Designing a nanobody against TusB

The target is the sulfurtransferase complex subunit TusB from Neptuniibacter.

Target sequence: MTLHILNKSPSNTGVIKDMLQAVSENDSILMMEDAAYFVLEAHVAVFGSLPKSVQLYALSPDIEARGLSSKTPSIITLIDDKGFVQLCCDNSKTVSWF

Starting nanobody, numbered sequentially rather than by an antibody scheme: QVQLQESGGGLVQAGGSLRLSCAASGTIISSNVVGWYRQAPGKERELVAGITNRGTTVYADSVKGRFTISRDNAKNTVYLQMNSLKPEDTAVYYCAVILLRGSRGGRGYNYWGQGTQVTVSS

Folding the sequences together gives this model.
């Protein structure tokens, strides 16, 4: 199982396209920094083609700093820094896309 | 390329202390997530402590209050101070870095050191 970390905003379409081609069943995706904007309705649909077993996370400090708490859909789980480090431990491989 | 070298392991009596070091080259540790993990024989790898690019420290419940993670940015090194050691802390301890930064269009991976043995005798 792989953890995919995304930290670029949705305007970086090449980055998201490359990551989505590499995601497999049971993988996890963490949105941090400007990737927090993927939680918005206009952007979250890009994940719709992924296997249902793929887990979606966003880093809560980054969501809060951007005022996105009330706009985060229930399919995205908010995690803190402890959750972030634990997620890295729980996956055999971590890949950051920048 | 990223390289991590752990040191400071050894044999210690229960109640004793050790300080582990993880010296990094090929990346800047303050820009990334750095963690200490451990694996005892026949057990799965578990998180011990981590420090994030934000400077936030995190601990497993089993070590909270006894272990302290810190970093020295000038030496590009992360430390794990382990106090009040118990036989249950016996494991190989690994340092790991998760790269969060790099050239546009690139990828960052997690990198592991070779590990250092910690043995706590009763």

All structures and outcomes here are computed, and none has been checked by experiment.

1. What does L100->V do in the binder's CDR3? The variant scores about level with the parent, the best design so far, and is set aside. The shorter valine loses contact with target M32 but keeps the backbone hydrogen bond to target N7, which may matter more.

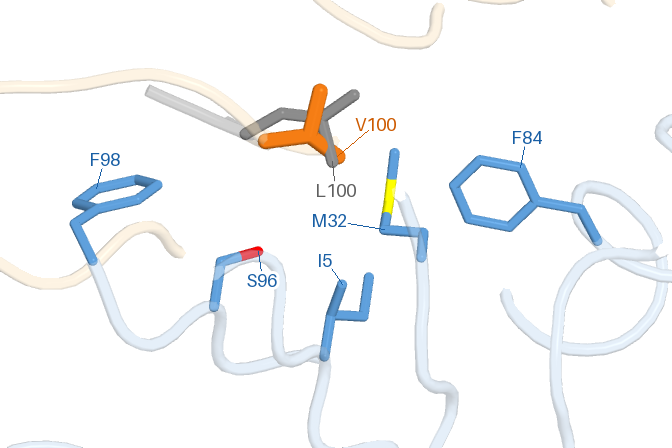
L100->V near target I5, M32 and F84, with the old side chain gray, the new one orange and target residues blue. The close-ups each come from a single predicted structure, whose polar contacts are dashed; the text counts only contacts that most of the models share.

2. How does I98->F fare in the same loop? It is computed to be unfavorable. Isoleucine rests against target C88 and T94, whereas the ring meets C88 and C89. Binder R45 also loses its hydrogen bond to the C89 backbone, so the added bulk may disturb its neighbors.

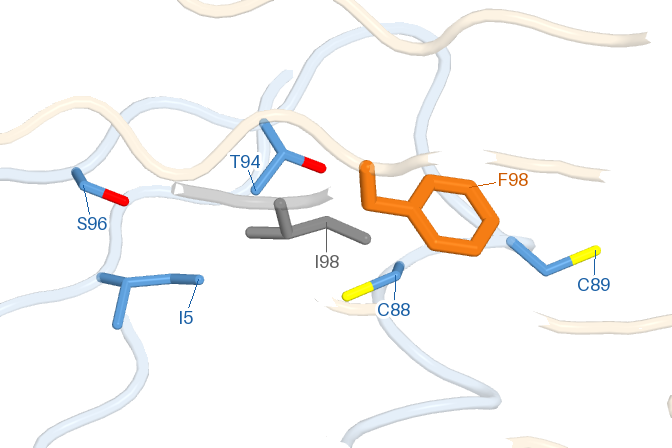
I98->F near target C88, C89 and T94.

3. What about T52->L in CDR2? This change is predicted to destabilize the complex greatly. Leucine keeps threonine's contact with target D81 and adds F84, but binder L47 loses target C89 and binder I98 loses target T94. Those losses may outweigh the local gain.

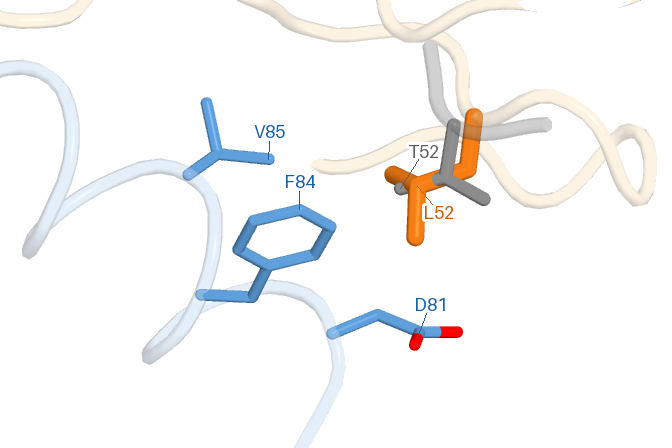
T52->L near target D81, F84 and V85.

4. What happens with L100->V + R101->K + N110->G in CDR3? The variant scores above the parent and replaces it. V100 only grazes the target, K101 gives up arginine's salt bridge to target E33, and G110 keeps just the backbone pairing with target T94, shedding asparagine's packing on K93 and T94. These thinner contacts do not explain the gain, and no single change can claim it.

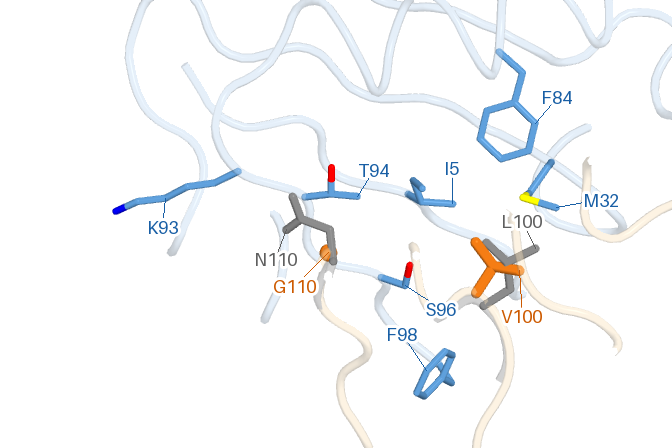
L100->V and N110->G near target M32, K93 and T94.

5. Does G105->V help or hurt CDR3? It is expected to reduce affinity. Glycine's backbone hydrogen-bonds to that of target F98, while valine loses the bond and merely brushes target V15 and F98. A branched residue probably struggles to adopt the shape this pairing needs.

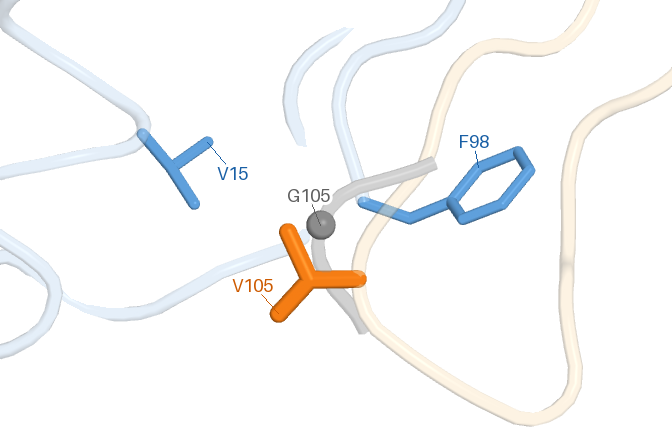
G105->V near target V15 and F98.

6. What does N53->R bring to CDR2? The change is predicted to be severely damaging. Asparagine hardly meets target M32, E33 and F84. Arginine forms a salt bridge with E33, but binder R54 comes away from target P61. Accommodating the long, charged side chain may cost more than the bridge returns.

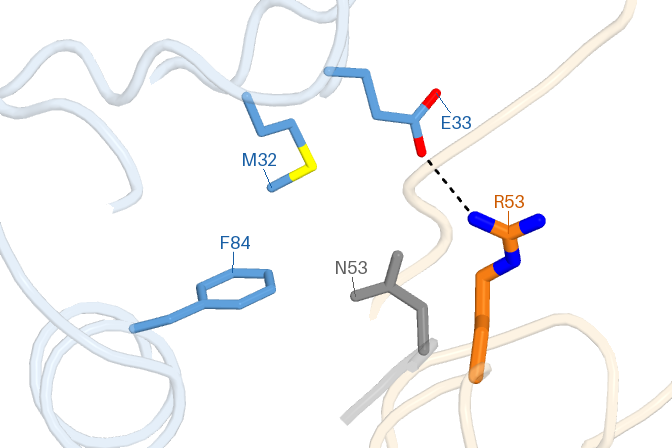
N53->R near target M32, E33 and F84.

7. How does CDR3 respond to G102->R + G105->D + Y109->A? The variant scores far below the parent. R102 now lies against target F98, but D105 loses the backbone bond to that residue, and A109 lacks tyrosine's contact with target V95. Position 105 is a plausible culprit, given variant 5, though the changes are not separated.

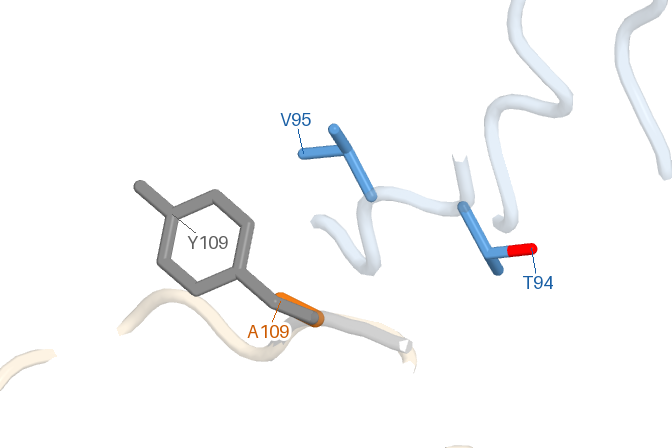
Y109->A near target T94 and V95.

8. And T56->I + G106->S + Y109->S, across CDR2 and CDR3? The set is predicted to be tolerated, without gain, so the parent stays. I56 still touches target D81 but cannot hydrogen-bond to it, S106 preserves the backbone bond to target F98, and S109 nearly loses target V95. New packing of binder V100 against target M32 and F84 may compensate.

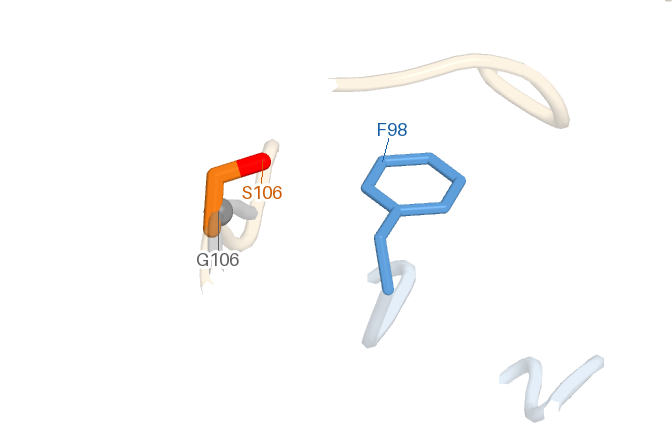
G106->S beside target F98.

9. What follows from T52->N? It is computed to be strongly unfavorable. Asparagine hydrogen-bonds to target D81 and touches V85, but the binder shifts position. Its framework residues Y37 and R45 lose their bonds to the target backbone at V85 and C89, probably a poor trade for the new polar contact.

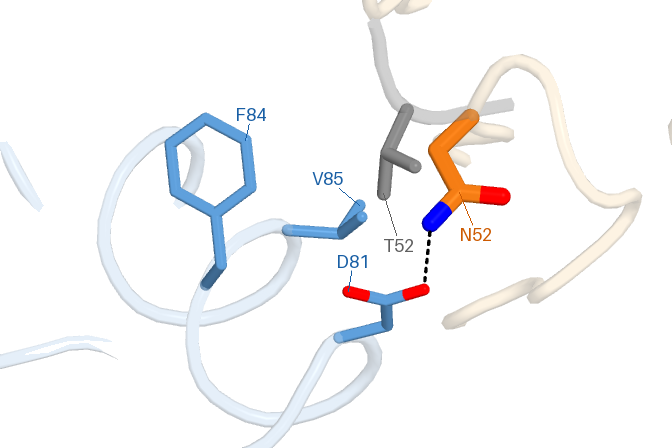
T52->N near target D81, F84 and V85.

10. What does I98->F do in the present parent? It is predicted to stabilize the complex and is carried forward. The ring holds both of isoleucine's partners, target C88 and T94, whereas in variant 2 it lost T94. The intervening CDR3 changes may have made room for a larger hydrophobic group.

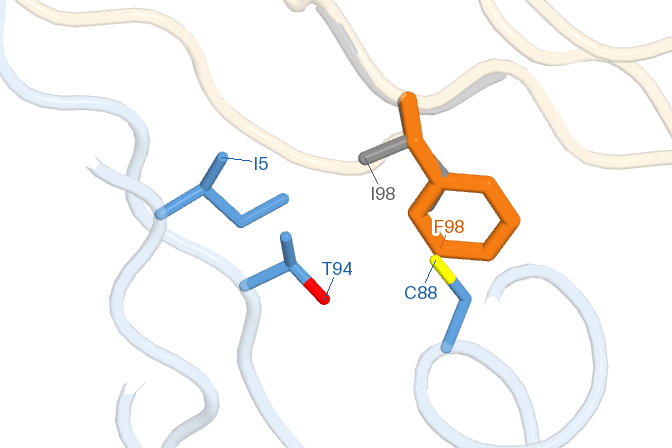
I98->F near target I5, C88 and T94.

11. How does the binder take T52->S + N53->S + F98->L? The variant scores far below the parent. Smaller side chains replace those that met target D81, C88 and T94, but no reliable bound arrangement emerges, so the contacts cannot tell us why.

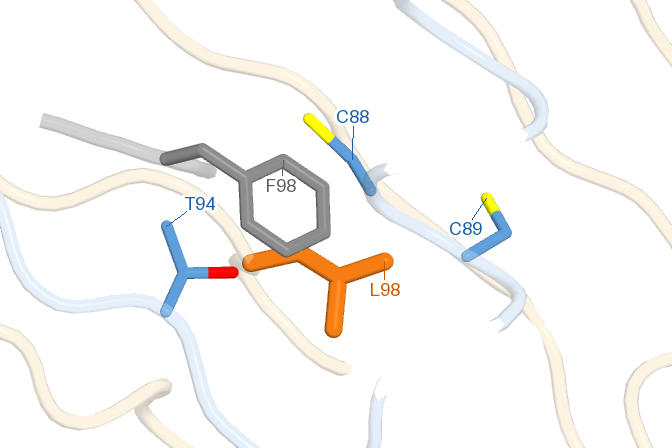
Binder F98->L near target C88, C89 and T94.

12. What comes of T52->L + F98->I + V100->L? Together they are expected to reduce affinity. L52 adds target F84, I98 still meets target C88 and T94, and L100 regains target N7 and M32, while binder T56 loses its hydrogen bond to target D81. Undoing the favorable ring at 98 may contribute.

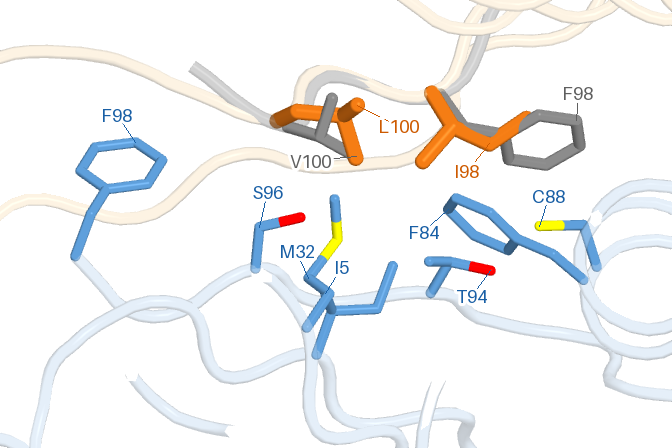
Binder V100->L and F98->I near target M32, C88 and T94.

13. What, then, of T52->L alone? It is computed to be roughly neutral and is not kept. Leucine reaches beyond target D81 to the hydrophobic F84 and V85, but binder R45 loses its bond to target C89 and binder T56 its packing on D81. The contrast with variant 3 suggests that leucine's effect depends on the rest of the binder.

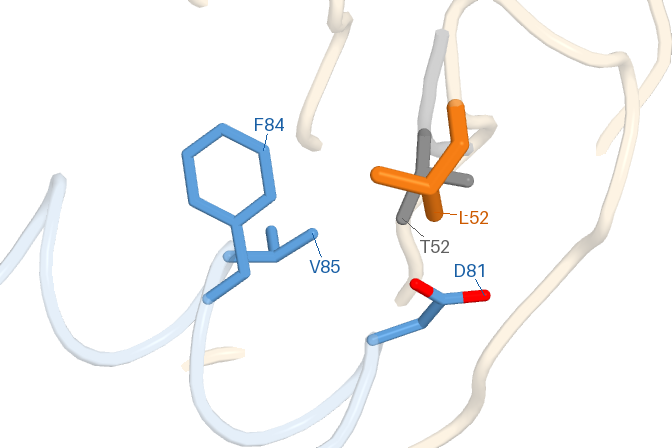
T52->L beside target D81, F84 and V85.

14. Where does F98->Y + G102->R + G106->Y leave CDR3? The combination is predicted to be highly damaging. Y98 keeps target C88 and T94, and R102 leans on target F98. However, binder positions 105 and 106 both lose their backbone bonds to that residue, and binder R107 leaves target W97. A bulky residue at 106 may pry this stretch away.

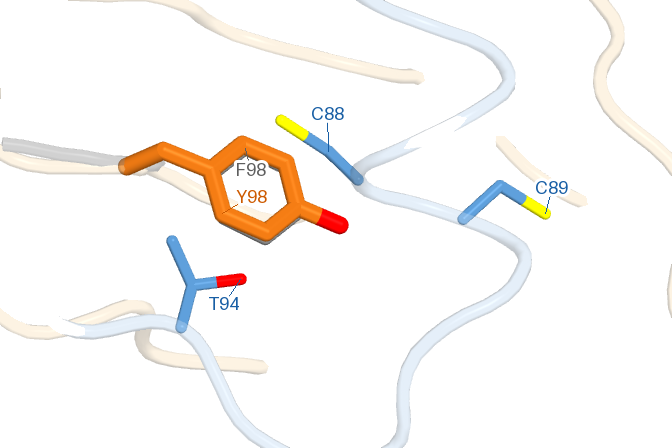
Binder F98->Y near target C88, C89 and T94.

15. What is the effect of S31->D + T52->L + V58->A, in CDR1 and CDR2? The set is expected to enhance affinity, and this variant becomes the parent. Position 31 has no lasting target contact before or after. L52 spreads over target D81, F84 and V85, while A58 withdraws from D81 and V85 and keeps K82. Binder V100 also regains target N7 and M32. Leucine alone was neutral, so alanine may be giving it room, although D31 could also contribute.

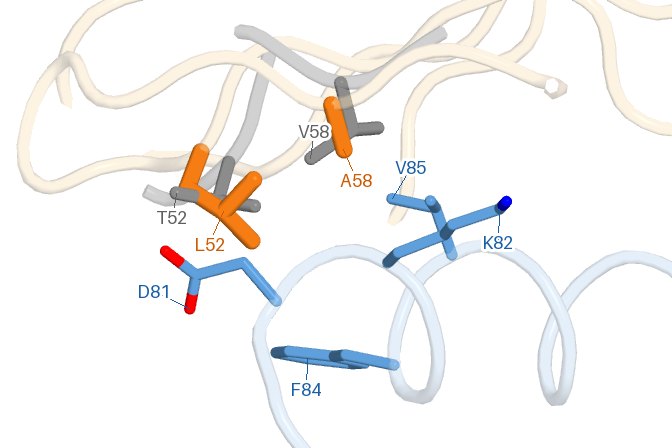
V58->A and T52->L near target D81, K82, F84 and V85.

16. How does G102->L + G106->S + G110->D play out in CDR3? It is computed to be very unfavorable. The glycines at 106 and 110 paired with the target backbone at F98 and T94, and the variant has no dependable placement to compare. Since S106 was tolerated in variant 8, suspicion falls more on the other changes.

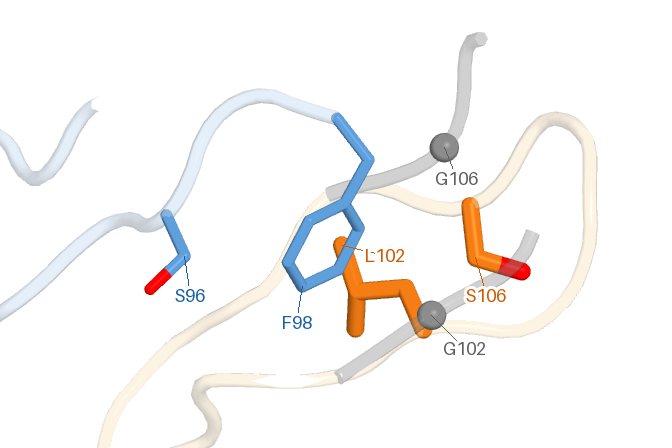
G106->S and G102->L near target S96 and F98, with the variant laid onto the parent's pose.

17. What about L99->N + S103->A + G108->V in that loop? The variant is predicted to destabilize the complex severely. In the parent, L99 and G108 both hydrogen-bond to target S96 through their backbones, and S103 scarcely reaches target F98. Valine may obstruct the pairing at 108, but with no trustworthy bound structure this remains a guess.

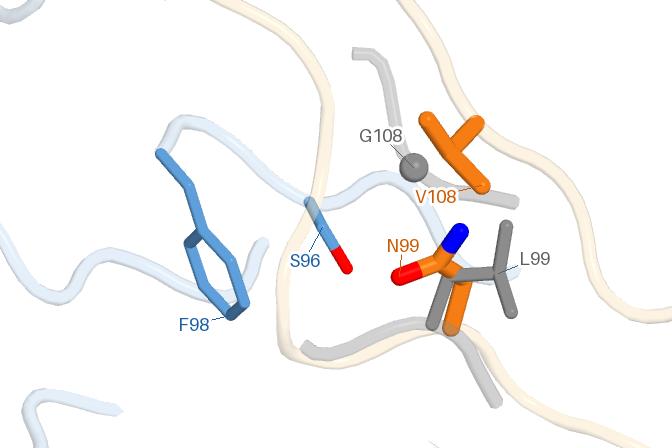
G108->V and L99->N near target S96 and F98.

18. What does V100->L do on its own? It scores below the parent. Leucine keeps valine's contacts with target N7 and M32 and adds I5, so the contacts do not explain the decline. The swap made little difference in variant 1, which again points to context.

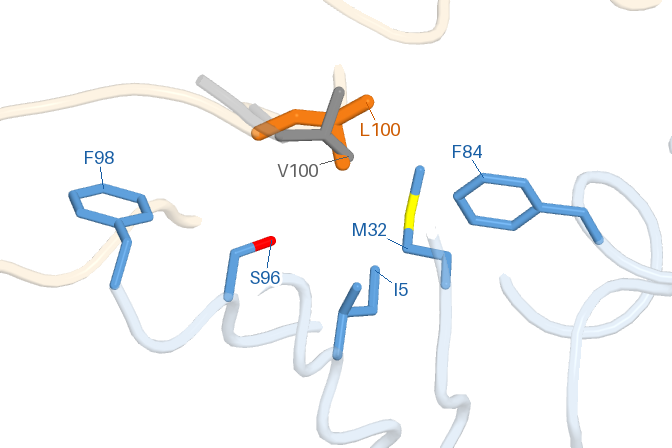
V100->L near target I5, M32 and F84.

The best design overall is variant 15, which scores far above the start and has a confidently predicted interface. It carries S31->D + T52->L + V58->A + I98->F + L100->V + R101->K + N110->G.

Final sequence: QVQLQESGGGLVQAGGSLRLSCAASGTIISDNVVGWYRQAPGKERELVAGILNRGTTAYADSVKGRFTISRDNAKNTVYLQMNSLKPEDTAVYYCAVFLVKGSRGGRGYGYWGQGTQVTVSS

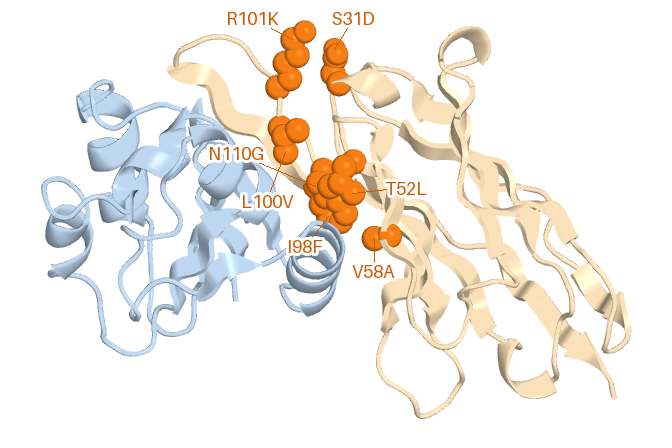
The final complex, with the target pale blue, the binder pale orange and the changed side chains as orange spheres.

What does this target want from a binder? The predictions favor a CDR3 whose backbone pairs with target T94, S96 and F98, using glycine at binder positions 105, 106, 108 and 110, although serine appears acceptable at 106. They favor hydrophobic side chains alongside: phenylalanine at binder 98 against target C88 and T94, and a compact valine at 100 beside target M32.

On the helical surface, the preferred design places binder L52 over target D81, F84 and V85, with a small alanine at 58. Binder R54 and D61 supply complementary charges for target D81 and K82, and framework Y37 and R45 hydrogen-bond to the target backbone.

The predictions argue against branching at binder 105, arginine at 53 and asparagine at 52, and less conclusively against bulk at 106 or 108. They favor keeping the backbone pairing and framework bonds over adding an isolated contact, and judging larger side chains at 52 and 98 together with their neighbors.